A phenylalanine stands out at this site: it sits in a strand of the target, with a lysine before it and a histidine after it. The target is a cation transporter from Bacteroidota, and the sequence below may be only one of its domains. The binder is a nanobody. Every structure and every outcome here was computed; no laboratory measurement of affinity backs any of them.

Target sequence: MILQATPSEVSLDEVKSKLLDLSEIMKFHDLHVWSLDGNYNVMSVHVRLKQDYKLSEVSDLKEKIRYRLHEESIEHVTIEIGGKDGGCSYGKSKI

Starting nanobody: QVQLVESGGGLVQPGGSLRLSCAASGSDFIPDSMGWYRQAPGEQRESVASMDKNGKTKYADSVKGRFTISRDNAKNTVALQMNSLKPEDTAVYYCHAYREEGSEIDAYWGQGTQVTVSS

In silico complex, binder last:
């Protein structure tokens, strides 16, 4: 099976816009979208939050992200939450 | 540190007009997009209007024809002319900007300015 780099039914601009709508997100990077089995679109993204939210608040945010991205034909999202302070340098190259 | 500072909010009667303004300070770059979001009590924050650095605009359907966004890239300012205001436009309006550099997207938010449309 050959995986497509960007599925035709997914608009990267709309995906980015859906993330930019969320005030909890200060930065995101390494956004990748691909298809499994032709019709199952998956995504990964690294996200830095603007503050240290409680675990329940992070869980709610992840569900909100998954719901919003499902509207863009993404069935599964892997969301990596980075540290709020200086962790960016350690995480920048981890793609 | 980039800071976004809004001004121009206030109380206005239905059918009235307001002009919001926002300046980005502490920035050596022109943001890839500047725009406005709003949030009413108990509601999620929603996009109202945005303009990229090339002048391409986007508007929420609920404000098309009534609101006009403009941008001055030399001053890193964005403005929102709001006409024919309705009670439903009552919200805190937030200036928003983002910069994309390589694979990284940084988002910036203002503190918000209150707009109240009421008799």
């Amino acid at each position: 099976m050959i995986l497509q780099a960007t599925p035709s039914e997914v608009s990267l601009d709309e995906v980015k816009s859906k993330l930019l709508d969320l005030s909890e997100i200060m930065k995101f990077h390494d956004l990748h979208v691909w298809s499994l089995d032709g019709n199952y679109n998956v995504m990964s993204v690294h996200v830095r939050l603007k503050q240290d939210y409680k675990l329940s608040e992070v869980s709610d945010l992840k569900e909100k992200i998954r719901y919003r991205l499902h509207e863009e034909s993404i069935e599964h999202v892997t969301i990596e939450i980075g540290g709020k302070d200086g962790g960016c340098s350690y995480g920048k190259s981890k793609i | 540190q980039v800071q976004l500072v809004e001004s121009g909010g206030g109380l206005v009667q239905p059918g009235g007009s307001l002009r919001l303004s926002c300046a980005a300070s502490g920035s050596d770059f022109i943001p890839d997009s500047m725009g406005w979001y709003r949030q009413a009590p108990g509601e999620q924050r929603e996009s109202v209007a945005s303009m990229d650095k090339n002048g391409k605009t986007k508007y929420a359907d609920s404000v098309k024809g009534r609101f006009t966004i403009s941008r001055d890239n030399a001053k890193n300012t964005v403005a929102l002319q709001m006409n024919s205001l309705k009670p439903e436009d009552t919200a805190v309006y937030y200036c928003h900007a983002y910069r994309e550099e390589g694979s990284e997207i940084d988002a910036y938010w203002g503190q918000g300015t209150q707009v109240t449309v009421s008799s």

Numbering runs sequentially along each chain. The phenylalanine is the target's Phe28. Around it lie Lys16, Leu19, Leu20 and Asp21 on a helix, Met26, Lys27 and His29 on the strand, and Leu22, Ser23, Ile25 and Asp30 in loops.

In the starting model, the nanobody's CDR3 did most of the work. Backbone hydrogen bonds ran from binder Ser103, Ile105 and Ala107 to target Asp30, Phe28 and Met26. Binder Tyr98 lay against Leu20, Glu100 paired with Lys16, and Glu104 and Asp106 both paired with Lys27. From the framework, Tyr37 reached Asp21 and Trp109 touched Ser23.

## Design 1: Tyr98Lys/Ser103Pro

Swapped into the starting design, the first running best, the Tyr98Lys/Ser103Pro change was predicted to impair binding severely. Tyr98 had rested on target Leu20, and Ser103 had hydrogen-bonded to Asp30 through both backbone and side chain. The model found no dependable placement for the variant, so its new contacts cannot be read. A charged lysine is probably a poor replacement for an aromatic ring beside a leucine. The starting design stayed in place.

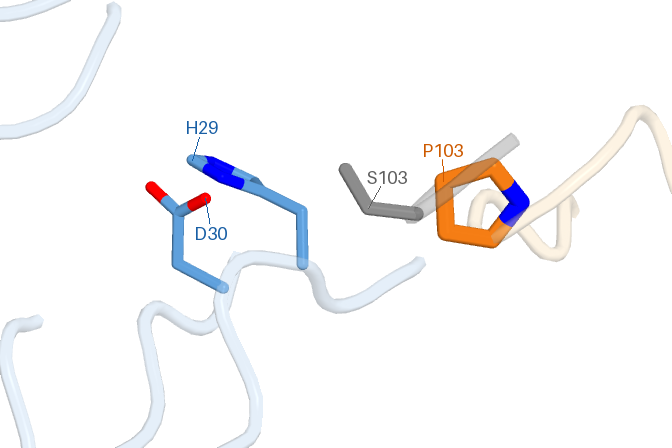
Close-up of Ser103Pro near target His29 and Asp30, with the old side chain gray, the new one orange and the target's residues blue. These views use one predicted model apiece and draw its polar contacts as dashes; some don't hold up in repeat predictions, and the text doesn't count them.

## Design 2: Arg99Tyr/Ser103Asp/Ala107Asn

By the model's reckoning, the Arg99Tyr/Ser103Asp/Ala107Asn variant was a stronger binder than the running best. Position 99 had no steady target contact before or after. Asp103 hydrogen-bonded to the backbone of target Asp30, though it also put two negative charges close together. Asn107 kept the backbone bond to Met26, and its side chain added bonds to the backbone of Leu20 and Ile25. Those added bonds, which alanine's side chain cannot make, may have helped. All three substitutions were carried forward.

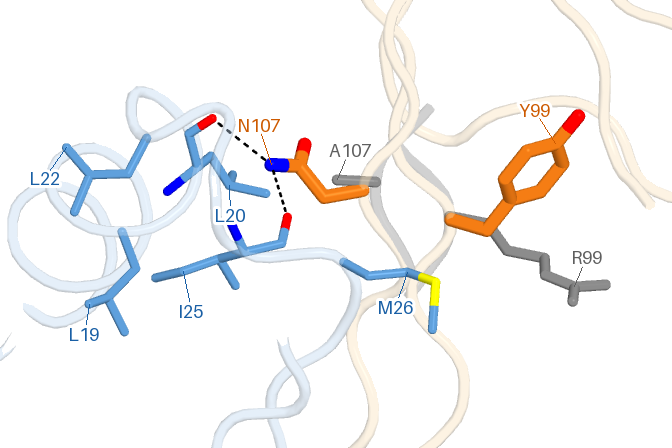
Close-up of Ala107Asn and Arg99Tyr with target Leu19, Leu20, Leu22, Ile25 and Met26.

## Design 3: Glu100Gln/Asp103Arg

As a result of Glu100Gln/Asp103Arg, predicted affinity toward the target was lost. Glu100 had formed a salt bridge with target Lys16; Gln100 kept only a hydrogen bond to it. Arg103 left Asp30 and made its contacts with target His32 instead. Losing the negative charge opposite Lys16 may have contributed, but the pair was not separated. The running best was unchanged.

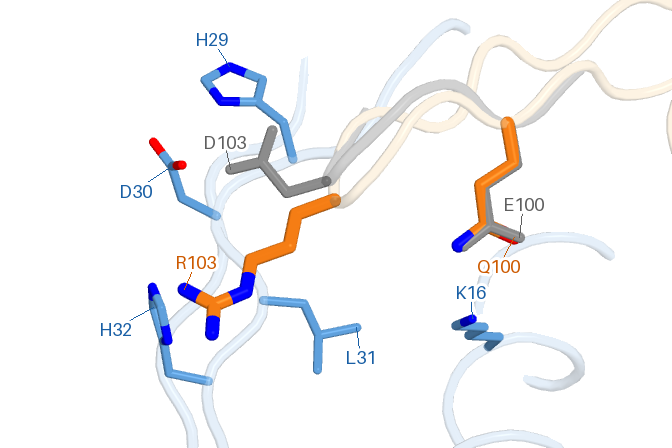
Close-up of Asp103Arg and Glu100Gln with target Lys16, His29, Asp30, Leu31 and His32.

## Design 4: Tyr98Gly/Asp103Asn/Ile105Met

For Tyr98Gly/Asp103Asn/Ile105Met, the model expected binding to fall a long way. In the running best, Tyr98 covered target Leu20, Asp103 bonded to the backbone of Asp30, and Ile105 lay against Lys16 and Phe28 while its backbone bonded to Phe28. No trustworthy arrangement emerged for the variant. Glycine has no side chain with which to cover Leu20, a likely part of the problem. None of the three was kept.

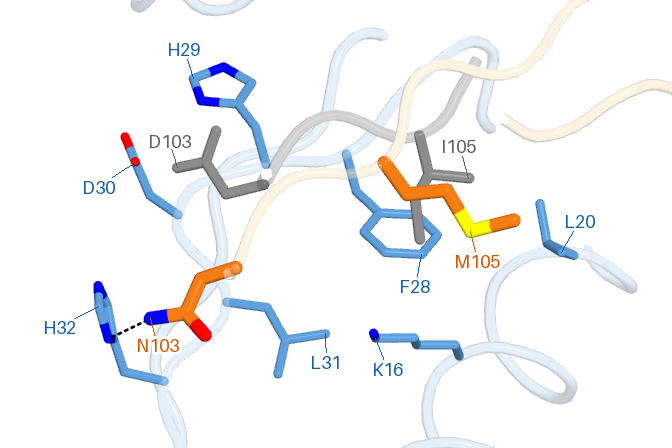
Close-up of Ile105Met and Asp103Asn with target Lys16, Leu20, Phe28, His29, Asp30, Leu31 and His32.

## Design 5: Tyr98Trp/Ile105Val

Swapped into the running best, the Tyr98Trp/Ile105Val change was predicted to boost binding. Trp98 stayed against target Leu20, and binder His96 now touched that leucine too. Val105 kept its backbone bond and side-chain contact with Phe28 but gave up Ile105's contact with Lys16. Tryptophan's larger aromatic surface may suit Leu20, though valine's share is unknown. Both substitutions joined the running best.

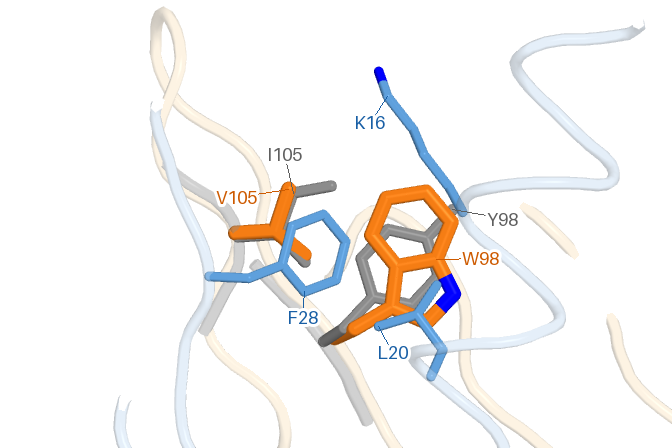
Close-up of Ile105Val and Tyr98Trp with target Lys16, Leu20 and Phe28.

## Design 6: Val105Ala/Asp106His

By the model's reckoning, the Val105Ala/Asp106His variant was a weaker binder than the running best. Ala105 retained both the backbone bond to target Phe28 and contact with its side chain. Asp106 had paired with Lys27, whereas His106 made only slight contact with Met26 and Lys27. Elsewhere, Glu100 gained contact with Lys16, and Asn107's side chain bonded to the backbone of Leu22. The contacts do not settle which substitution did the harm. The running best stood.

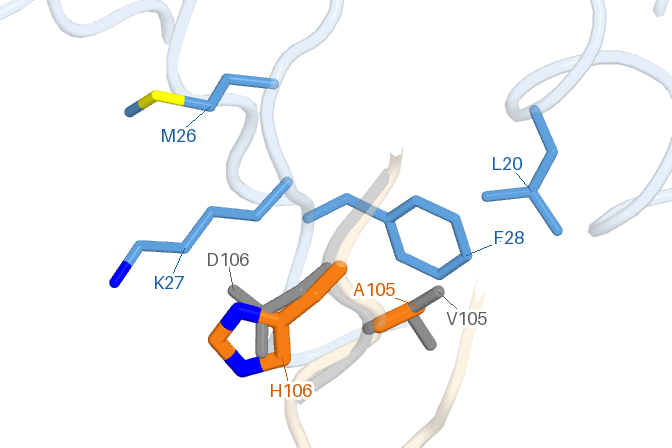
Close-up of Val105Ala and Asp106His with target Leu20, Met26, Lys27 and Phe28.

## Design 7: Trp98Tyr/Glu104Asp

As a result of Trp98Tyr/Glu104Asp, predicted affinity was lost. Tyr98 still lay on target Leu20, but His96 no longer did. Asp104 kept the salt bridge to Lys27 and dropped Glu104's contact with His29. Nearby, Asp106 exchanged its salt bridge with Lys27 for simple contact. Aspartate is shorter than glutamate, which may account for the lost reach to His29. Neither substitution was carried forward.

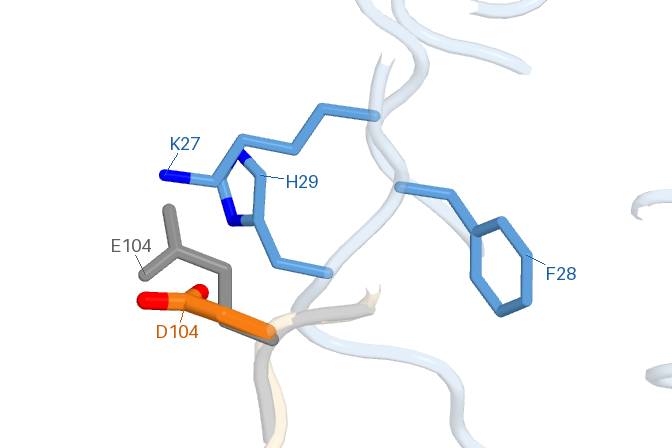
Close-up of Glu104Asp with target Lys27, Phe28 and His29.

## Design 8: His96Asn/Asp103Tyr/Asp106Thr

For His96Asn/Asp103Tyr/Asp106Thr, the model expected a large fall in binding. His96 had bonded through its side chain to the backbone of target Leu20 and touched its side chain; Asn96 held neither contact steadily. Tyr103 made a backbone bond to Asp30, and Thr106 touched Lys27 without a salt bridge. Asn107 also lost its bond to Ile25 and its contact with Met26. The loss of histidine's hold on Leu20 may have mattered, but three substitutions came together. The running best was retained.

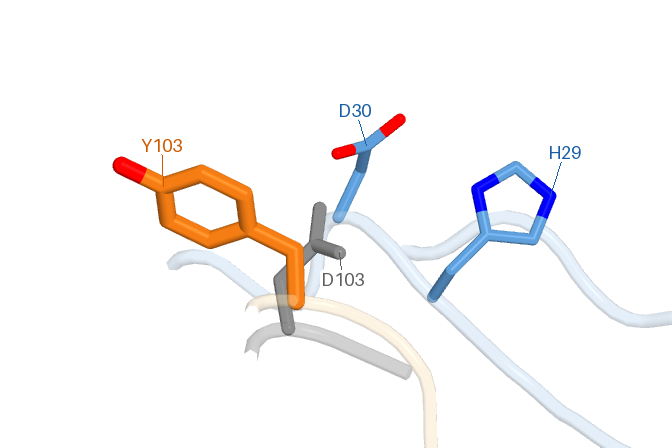
Close-up of Asp103Tyr with target His29 and Asp30.

## Design 9: Pro31Leu

Swapped into the running best, the Pro31Leu change was predicted to boost binding. Residue 31 is in the nanobody's CDR1, and neither proline nor leucine had a steady target contact. Elsewhere, Asn107's side chain gained a bond to the backbone of target Leu22, while His96 lost its side-chain contact with Leu20. These small shifts do not clearly explain the gain. Leu31 was carried forward.

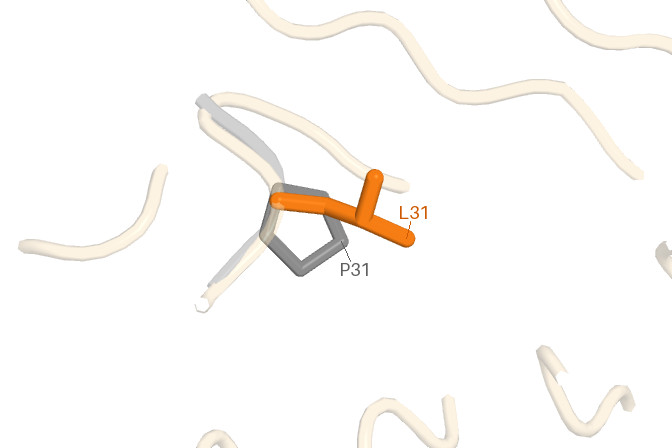
Close-up of Pro31Leu, with no target residue close enough to be drawn.

## Design 10: Trp98Phe/Glu104Tyr/Asn107Leu

By the model's reckoning, the Trp98Phe/Glu104Tyr/Asn107Leu variant was a weaker binder than the running best. Phe98 still covered target Leu20. Tyr104 kept contact with His29 but lost the salt bridge to Lys27. Leu107 touched Leu20, Ile25, Met26 and Phe28 and kept its backbone bond to Met26, yet lost Asn107's side-chain bonds to the backbone of Leu20, Leu22 and Ile25. Leucine's nonpolar side chain cannot replace those bonds, a possible reason for the drop. The running best did not change.

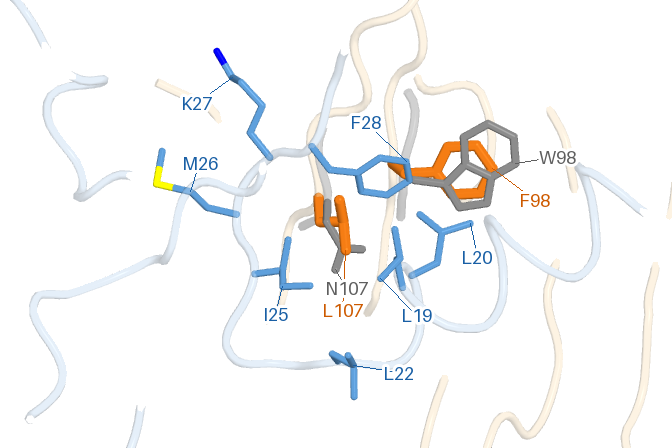
Close-up of Asn107Leu and Trp98Phe with target Leu19, Leu20, Leu22, Ile25, Met26, Lys27 and Phe28.

## Design 11: Asp103Asn

As a result of Asp103Asn, predicted affinity was neither gained nor lost to any clear degree. Both residues made a backbone bond to target Asp30. Asparagine removed the clash of like charges and added a hydrogen bond and side-chain contact with Asp30. The model apparently tolerated the aspartate's charge there. With no advantage shown, Asp103 remained.

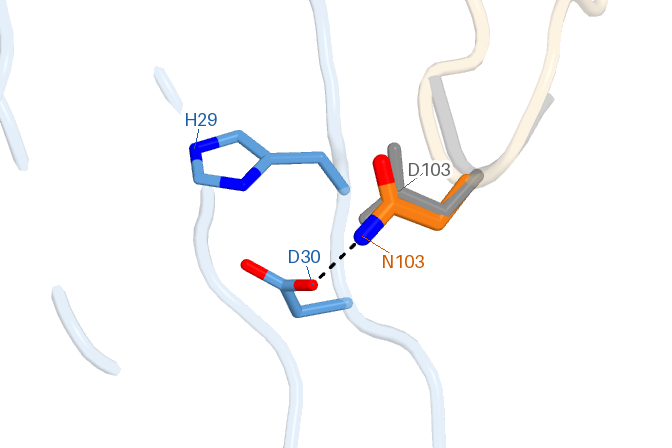
Close-up of Asp103Asn with target His29 and Asp30.

## Design 12: Asp103Ala/Asn107Asp

For Asp103Ala/Asn107Asp, the model expected binding to fall steeply. Asp103 had held target Asp30 by a backbone bond. Asn107 had bonded to Met26 through its backbone and to the backbone of Leu20, Leu22 and Ile25 through its side chain. The variant gave no reliable pose, so the fate of these contacts is unknown, and this pairing alone could not assign the loss. The running best stayed.

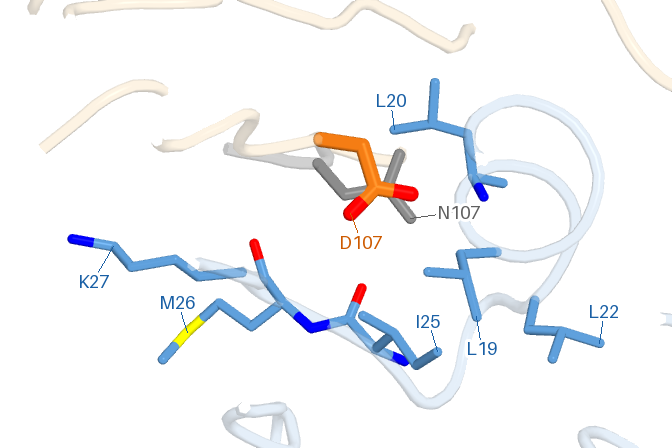
Close-up of Asn107Asp, laid onto the earlier design's pose, with target Leu19, Leu20, Leu22, Ile25, Met26 and Lys27.

## Design 13: His96Asn/Asp103Glu/Glu104Asp

Swapped into the running best, the His96Asn/Asp103Glu/Glu104Asp change was predicted to impair binding heavily. Asn96 made only faint contact with target Leu20, in place of histidine's bond to its backbone. Glu103 kept both the backbone bond and the like charge at Asp30. Asp104 still paired with Lys27 but no longer touched His29, and Asn107 lost its bond to Leu22. The weakened hold on Leu20 is one plausible cause among three substitutions. None was adopted.

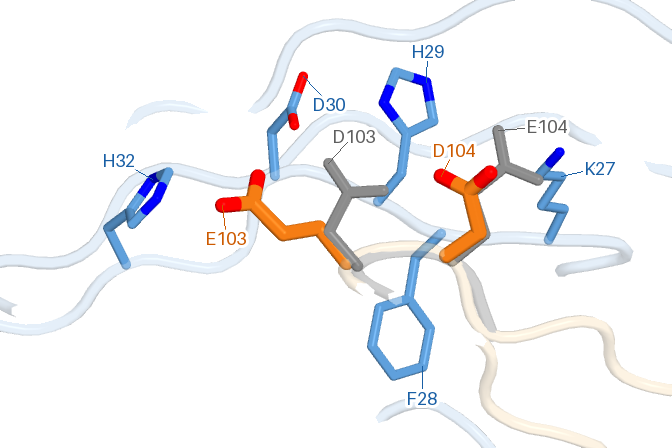
Close-up of Asp103Glu and Glu104Asp with target Lys27, Phe28, His29, Asp30 and His32.

## Design 14: Asp106Thr

By the model's reckoning, the Asp106Thr variant was about as good a binder as the running best. Thr106 gave up the salt bridge to target Lys27 but still touched it. Glu104, which also pairs with Lys27, gained contact there, perhaps making the second acid dispensable. Asp103 exchanged its backbone bond to Asp30 for one from its side chain to Asp30's backbone. Asp106 was kept.

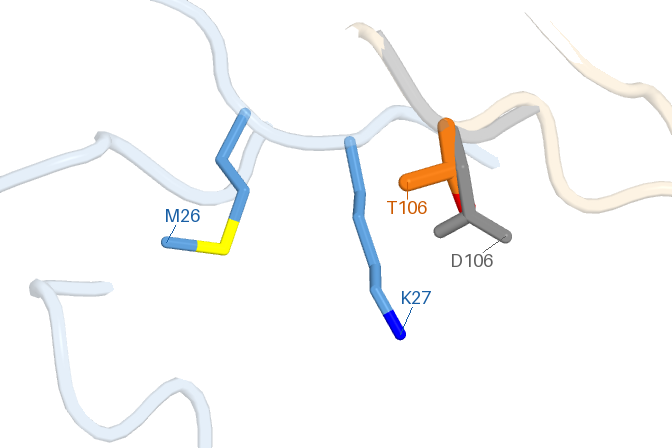
Close-up of Asp106Thr with target Met26 and Lys27.

## Design 15: Ser33Leu

As a result of Ser33Leu, predicted affinity was lost. This CDR1 position had no steady target contact with either residue, and no other contact was seen to change. The interface therefore offers no explanation. Ser33 stayed in the running best.

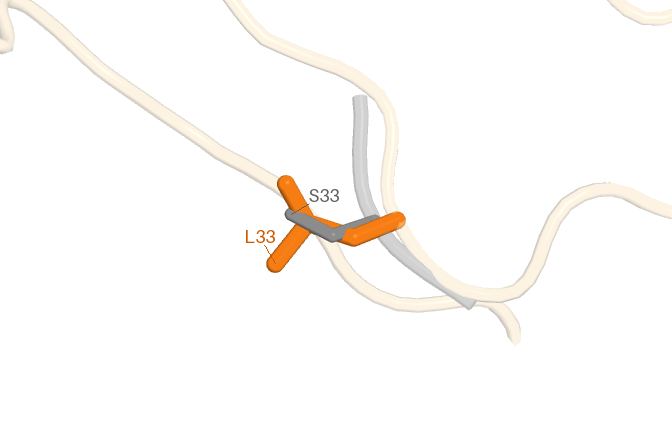
Close-up of Ser33Leu, with no target residue close enough to be drawn.

## Design 16: Asn107Asp

For Asn107Asp, the model expected binding to fall sharply. Asn107 had joined target Met26 through its backbone and Leu20, Leu22 and Ile25 through its side chain. With aspartate, no convincing pose was found. As the only substitution, it isolates the problem: a negative charge appears unsuited to a spot where a neutral amide fitted. Asn107 was retained.

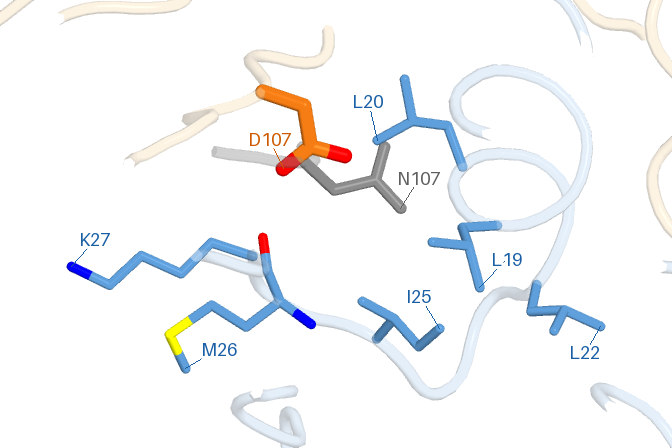
Close-up of Asn107Asp with target Leu19, Leu20, Leu22, Ile25, Met26 and Lys27.

## Design 17: Val105Leu/Asn107Leu

Swapped into the running best, the Val105Leu/Asn107Leu change was predicted to impair binding greatly. Leu105 kept its contacts with target Phe28 and added Leu20. Leu107 kept the backbone bond to Met26 and touched Leu20 and Phe28, but lost all the side-chain bonds Asn107 had made. Tyr37 also lost its bond to Asp21. Extra nonpolar contact seemingly did not make up for the lost polar ones. The running best held its place.

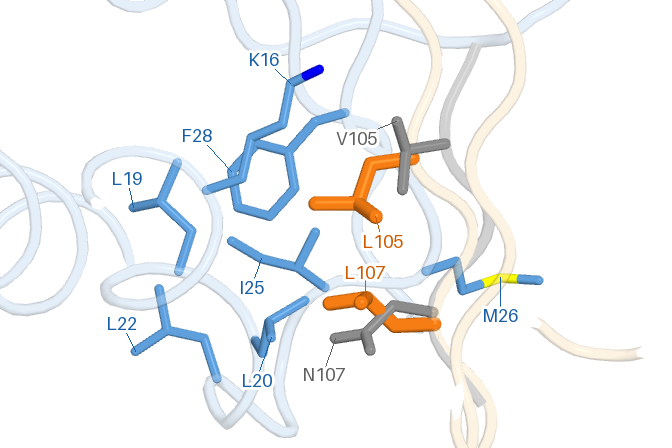
Close-up of Asn107Leu and Val105Leu with target Lys16, Leu19, Leu20, Leu22, Ile25, Met26 and Phe28.

## Design 18: Trp98Ala/Asp103Gly/Asn107Arg

By the model's reckoning, the Trp98Ala/Asp103Gly/Asn107Arg variant was a far weaker binder than the running best. Trp98 had covered target Leu20, Asp103 had bonded to Asp30, and Asn107 had linked Leu20, Leu22, Ile25 and Met26. No pose could be trusted for the replacement trio. Alanine is much smaller than tryptophan and would leave Leu20 less covered, one likely factor. All three substitutions were dropped.

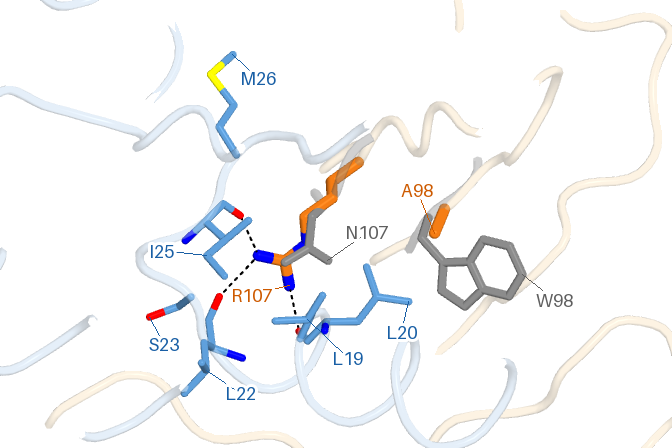
Close-up of Asn107Arg and Trp98Ala with target Leu19, Leu20, Leu22, Ser23, Ile25 and Met26.

## The best design

The overall best was Design 9, which carried Pro31Leu, Tyr98Trp, Arg99Tyr, Ser103Asp, Ile105Val and Ala107Asn relative to the start. It was predicted to bind far better than the starting nanobody.

Final nanobody: QVQLVESGGGLVQPGGSLRLSCAASGSDFILDSMGWYRQAPGEQRESVASMDKNGKTKYADSVKGRFTISRDNAKNTVALQMNSLKPEDTAVYYCHAWYEEGDEVDNYWGQGTQVTVSS

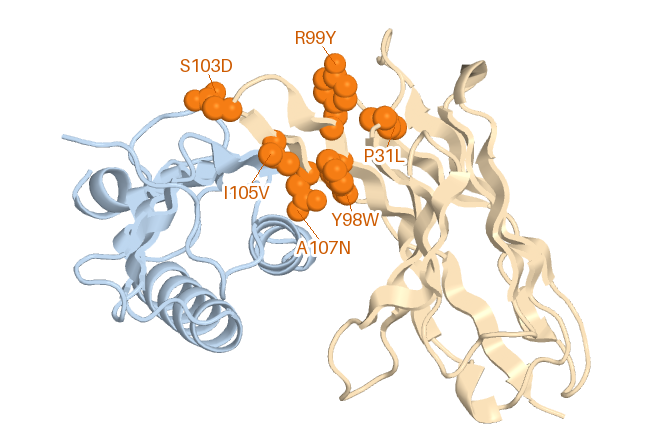
The whole final complex, with the target pale blue, the binder pale orange and the side chains that differ from the start shown as orange spheres.

## What this target wants from a binder

The predictions favored a CDR3 that bonds through its backbone to target Phe28 and Met26, with side chains matched to the surroundings. Binder position 107 gave the clearest lesson: asparagine suited the backbone of Leu20, Leu22 and Ile25, while aspartate alone was predicted to cost a great deal. Leucine and arginine there also appeared only in weaker designs, always with other substitutions.

Position 98 called for an aromatic residue over Leu20. Tryptophan was in the best design; lysine, glycine and alanine appeared only in combinations without a reliable pose. At 105, valine served well against Phe28, while alanine, leucine and methionine came only in weaker combinations. Histidine at 96 looked worth keeping, since both designs with asparagine there fell far, though never on that change alone.

For the target's lysines, the predictions favored glutamate at 100 facing Lys16 and glutamate at 104 facing Lys27 and His29; their replacements were tested only in company. Position 106 was more forgiving, as threonine alone matched aspartate. At 103, beside Asp30, aspartate and asparagine were predicted to be equivalent.

Outside the contacts, leucine was favored at 31 and disfavored at 33, for reasons the interface does not show. Tyr37 and Trp109 were never varied, so their importance remains open. Above all, the predictions advise against a negative charge at 107, and they give reason for caution about losing the aromatic at 98.